Interviewer: What is the starting design, and how does it sit?

Designer: It is a nanobody against a BolA family transcriptional regulator from Betaproteobacteria. Every structure and binding effect here is computed, not measured.

Interviewer: The target sequence is: MEIEVILRQRLVDCLNPTELSIVNESHLHAGHVGAAGGAQHFAIRIVSPQFAGIKRMAQHRLVYAAVADLIPHPIHALRIDAKTP

The starting nanobody, numbered sequentially rather than by an antibody scheme, is: QVQLQESGGGLVQAGGSLRLSCAASGRTDSILLMAWFRQTPGKEREFVAAIFSDDGTTLYADSVKGRLTISRGNAKNTVSLQMNVLKPDDTAVYYCAALVFIDDILAYYWGQGTQVTVSS

Where do they meet?

Designer: The nanobody's CDR1 and CDR2 face a target helix carrying Met57, Arg61 and Tyr64, with binder Asp54 and Asp55 forming salt bridges to Arg61. CDR3 pairs backbone to backbone with the target strand at Leu78 and Ile80, while framework residues touch the loop at target Pro72 and His73. Each change is compared with the template, the best design so far.

Interviewer: Does D29E/F52I help or hurt?

Designer: It hurts badly in the prediction. CDR1 position 29 only grazes target Met57 either way. In CDR2, Phe52 lies against target Arg61 and Tyr64, whereas isoleucine finds no stable contact. Binder Leu32 also loses those residues, and Asp55 its salt bridge. I suspect the missing ring, though the changes come together.

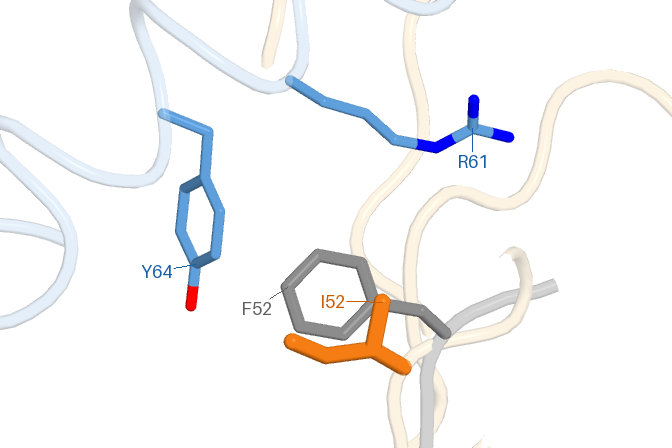
F52I beside target Arg61 and Tyr64, with the old side chain gray, the new one orange and target residues blue. The close-ups each come from a single predicted structure, whose polar contacts are dashed; a bond that most other predictions lack is treated as absent in the text.

Interviewer: Is Y108I tolerated without loss of affinity?

Designer: No, predicted affinity falls sharply. Tyr108 in CDR3 rests on target Ile71 and Pro72, and with isoleucine the nanobody has no reliable placement. Aromatic faces pack well against proline, which a branched chain may be unable to imitate.

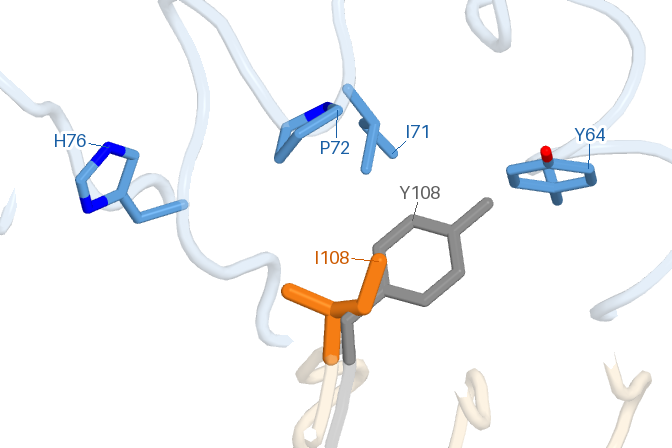
Y108I with target Tyr64, Ile71, Pro72 and His76.

Interviewer: Would L32Y/L106W be a gain or a loss?

Designer: A large predicted loss. Leu32 in CDR1 touches target Met57, Arg61 and Tyr64, while Leu106 in CDR3 sits against target Tyr64 and Ile80. The modelled binding mode becomes uncertain. Either larger ring could crowd the interface.

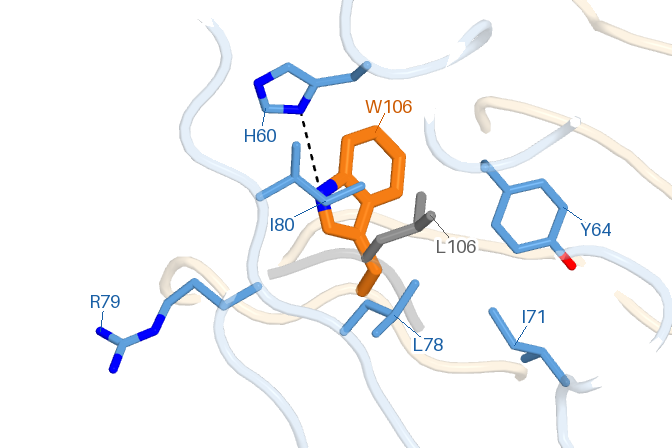
L106W with target His60, Tyr64, Ile71, Leu78, Arg79 and Ile80.

Interviewer: Does the L99F variant lose affinity?

Designer: Yes, heavily, as modelled. Leu99 in CDR3 packs against target Tyr64, and phenylalanine yields no convincing complex. Its rigid ring may be too bulky there.

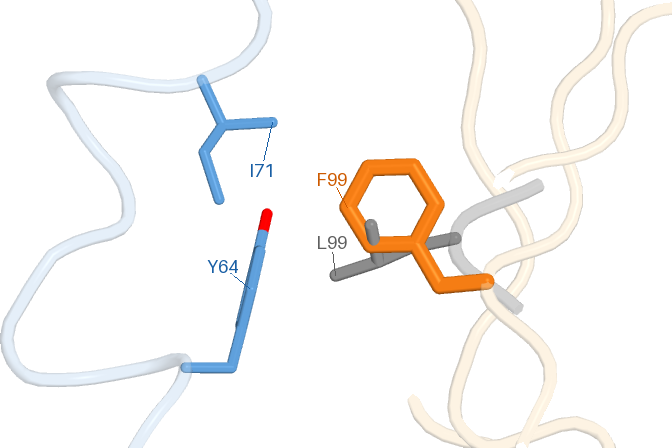
L99F with target Tyr64 and Ile71.

Interviewer: Does L99V still hold onto the target as well as before?

Designer: No, it is expected to hold far less well, again without a dependable pose. Valine may fall short of target Tyr64. Since larger and smaller both lose, leucine's shape seems to matter beyond its hydrophobicity.

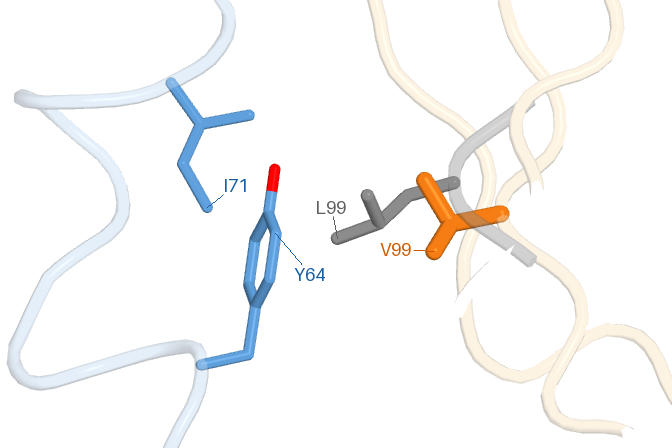
L99V with target Tyr64 and Ile71.

Interviewer: Does L106M cost us anything in binding?

Designer: No, it gains predicted binding and becomes the template. Methionine keeps leucine's packing on target Tyr64 and Ile80 and the backbone hydrogen bond to Leu78, and also reaches His60. A longer, flexible chain probably fills this space between helix and strand better.

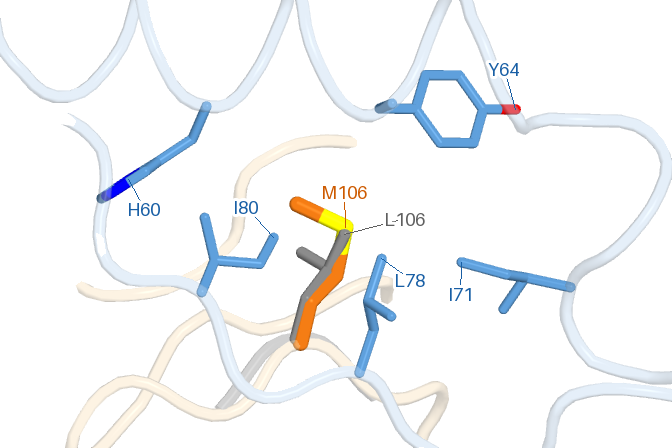
L106M with target His60, Tyr64, Ile71, Leu78 and Ile80.

Interviewer: Does M106T help or hurt?

Designer: It hurts greatly, by prediction, leaving no trustworthy pose. Short, polar threonine probably cannot span target His60, Tyr64 and Ile80 as methionine does.

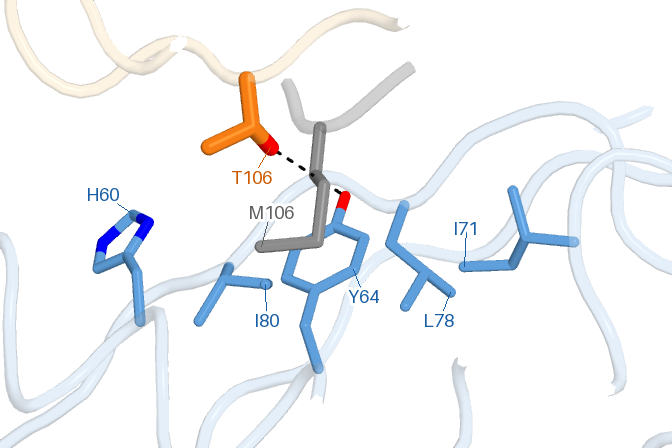
M106T with target His60, Tyr64, Ile71, Leu78 and Ile80.

Interviewer: Is L33F tolerated?

Designer: No, computed affinity drops steeply. This CDR1 position packs on target Tyr64 with either side chain, and binder Asp54 even gains contact with target Met57. The contacts don't explain the loss.

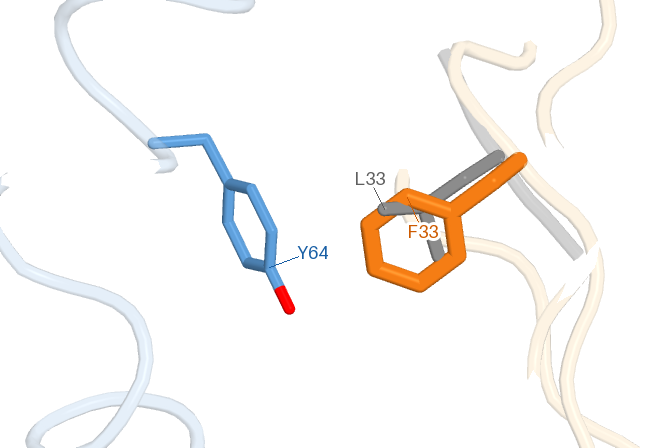
L33F with target Tyr64.

Interviewer: Would F52T be a gain or a loss?

Designer: A large loss in the model. Threonine gives up the ring's packing on target Arg61 and Tyr64, and Arg61 loses its salt bridge to binder Asp55 and hydrogen bond to Thr57. Binder Tyr108 gains a hydrogen bond to Tyr64, evidently too little compensation. The ring may hold the arginine in place for its polar partners.

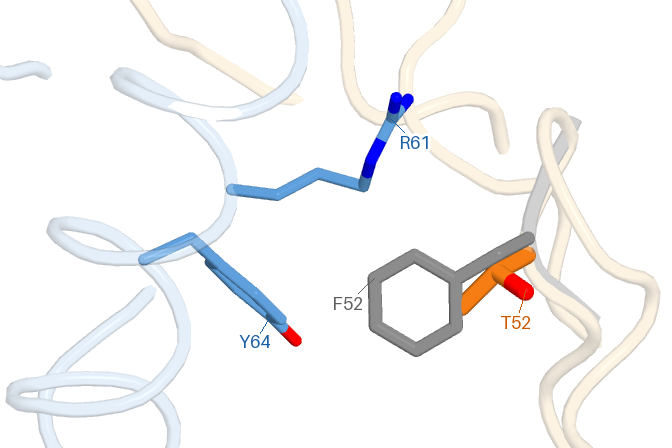
F52T with target Arg61 and Tyr64.

Interviewer: Does the L32F/F101Q variant lose affinity?

Designer: Yes, a great deal is predicted to go, and its placement is uncertain. Leu32 lies on the target helix, and Phe101 in CDR3 on target His60 and Ile80. Added bulk at 32 or lost hydrophobic surface at 101 could be responsible.

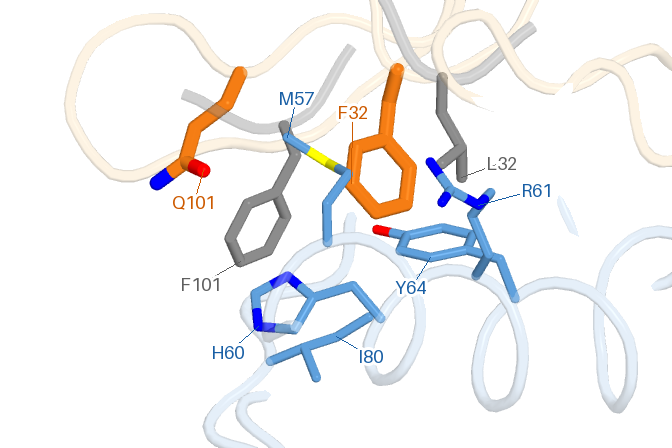
L32F/F101Q with target Met57, His60, Arg61, Tyr64 and Ile80.

Interviewer: Does T57Q hold on as well as before?

Designer: Yes, about as well in the prediction. Both side chains hydrogen bond to target Arg61 from CDR2, so length seems to matter little between them. The template keeps threonine.

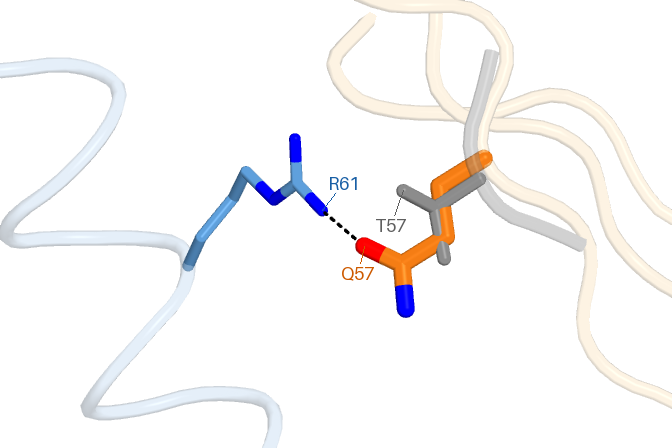
T57Q with target Arg61.

Interviewer: Does M106Y cost us anything?

Designer: Yes, much of the predicted binding, with no credible pose left. Tyrosine is broad and stiff, and probably cannot settle among target His60, Tyr64 and Ile80 as methionine can.

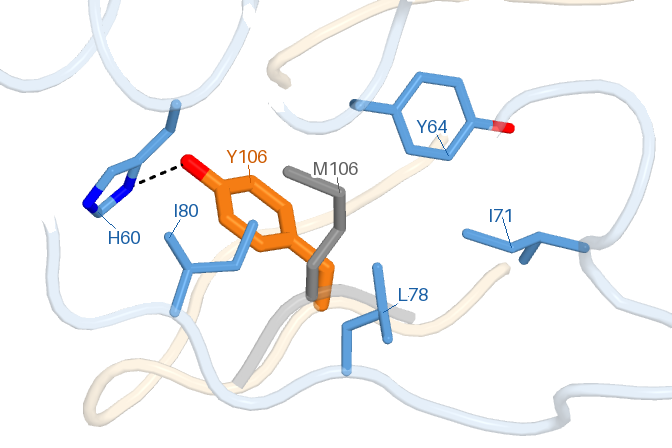
M106Y with target His60, Tyr64, Ile71, Leu78 and Ile80.

Interviewer: Does M106V/Y108L help or hurt?

Designer: It is predicted to hurt severely, and the pose is unresolved. Valine shortens the chain reaching target His60, while leucine removes the ring on target Ile71 and Pro72. Both echo earlier losses, but their shares can't be separated.

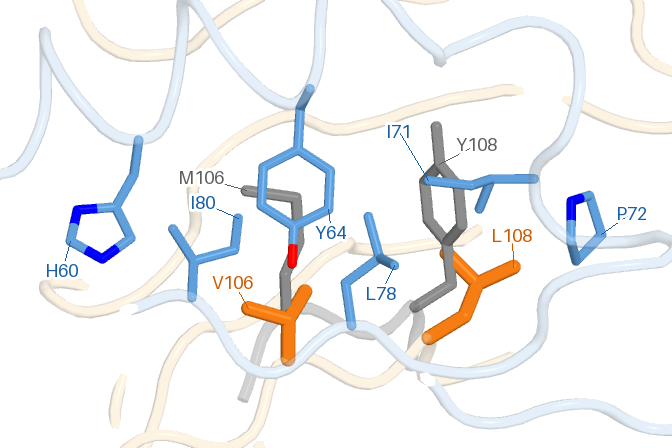
M106V/Y108L with target His60, Tyr64, Ile71, Pro72, Leu78 and Ile80.

Interviewer: Is D29Q/F101Y tolerated?

Designer: No, modelled affinity falls, though less drastically. Position 29 still only brushes target Met57. Tyr101 keeps phenylalanine's packing and adds hydrogen bonds to target His60 and the Ile80 backbone. Those bonds may not repay stripping water from the hydroxyl, but D29Q could also contribute.

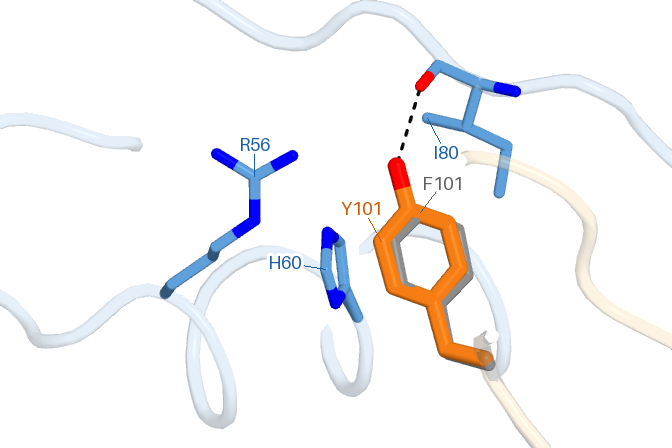
F101Y with target Arg56, His60 and Ile80.

Interviewer: Would F52Y/Y108F be a gain or a loss?

Designer: A predicted gain, and both changes enter the template. Tyr52 still packs on target Arg61 and Tyr64, and Phe108 on target Ile71 and Pro72. Both rings survive while one gains a hydroxyl and the other loses one. The unchanged contacts reveal neither which helps nor why.

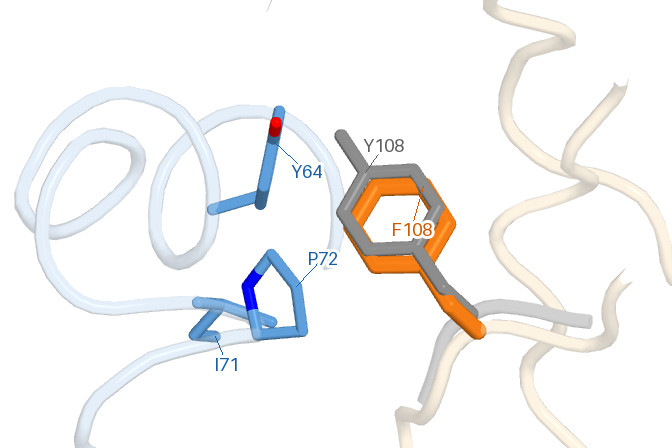
Y108F with target Tyr64, Ile71 and Pro72.

Interviewer: Does the F101V variant lose affinity?

Designer: No, it gains computed affinity and becomes the template. Valine keeps contact with target His60 and trades Ile80 for Met57, while binder Asp104 gains a hydrogen bond to His60. The smaller hydrophobic side chain may give that aspartate room to approach.

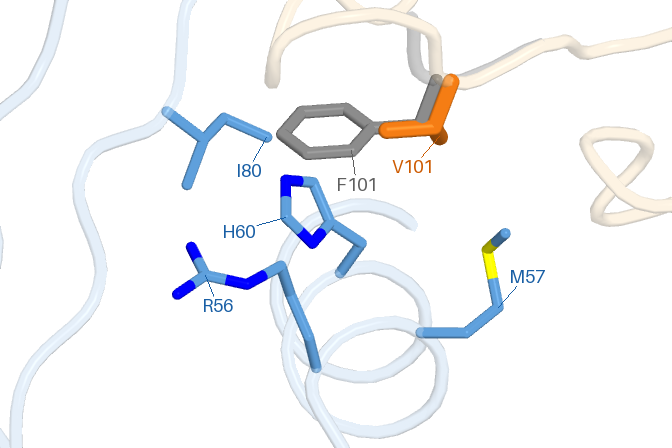
F101V with target Arg56, Met57, His60 and Ile80.

Interviewer: Does L33E hold on as well as before?

Designer: No, far less well, as predicted. Glutamate keeps leucine's contact with target Tyr64 and adds a hydrogen bond to it. Partly burying a charge may cost more than that bond returns, although phenylalanine's loss here suggests shape matters too.

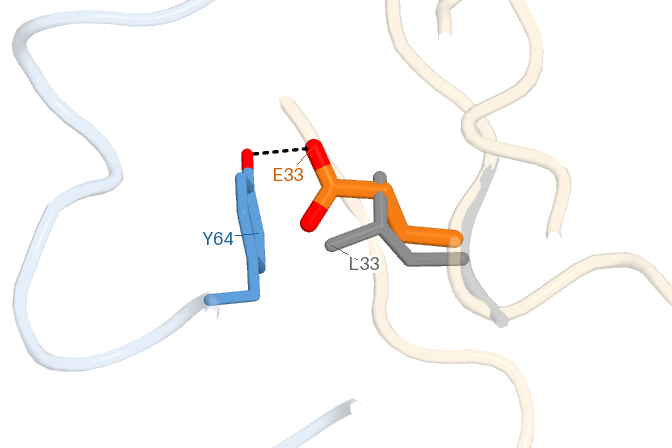
L33E with target Tyr64.

Interviewer: Which design comes out best overall?

Designer: The one carrying F52Y/F101V/L106M/Y108F. It is predicted to bind far better than the start, with a confidently modelled interface.

Its sequence is: QVQLQESGGGLVQAGGSLRLSCAASGRTDSILLMAWFRQTPGKEREFVAAIYSDDGTTLYADSVKGRLTISRGNAKNTVSLQMNVLKPDDTAVYYCAALVVIDDIMAFYWGQGTQVTVSS

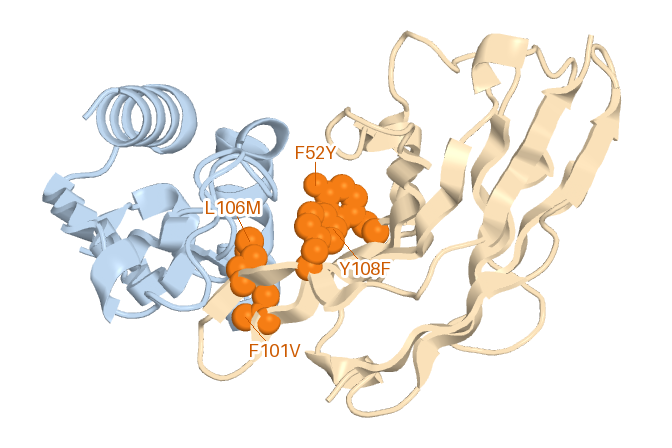
The final complex, with the target pale blue, the binder pale orange and side chains differing from the start as orange spheres.

Interviewer: So what does this target want from a binder?

Designer: The predictions favor closely fitted hydrophobic side chains around target Tyr64: leucines at binder positions 33 and 99, and methionine at 106, reaching His60 and Ile80. They favor aromatic rings at 52, against target Arg61 and Tyr64, and at 108, against Ile71 and Pro72, with compact valine at 101. Leu32 is worth keeping, though it is only ever changed alongside another residue.

The best design also retains CDR3's backbone pairing with the target strand, and the salt bridges from binder Asp54 and Asp55 to target Arg61 and from Asp104 to Arg56, none of these aspartates being varied. The predictions argue against removing the rings at 52 or 108, putting rings at 33, 99 or 106, shortening 99 or 106, and placing a charge at 33 for the sake of a hydrogen bond.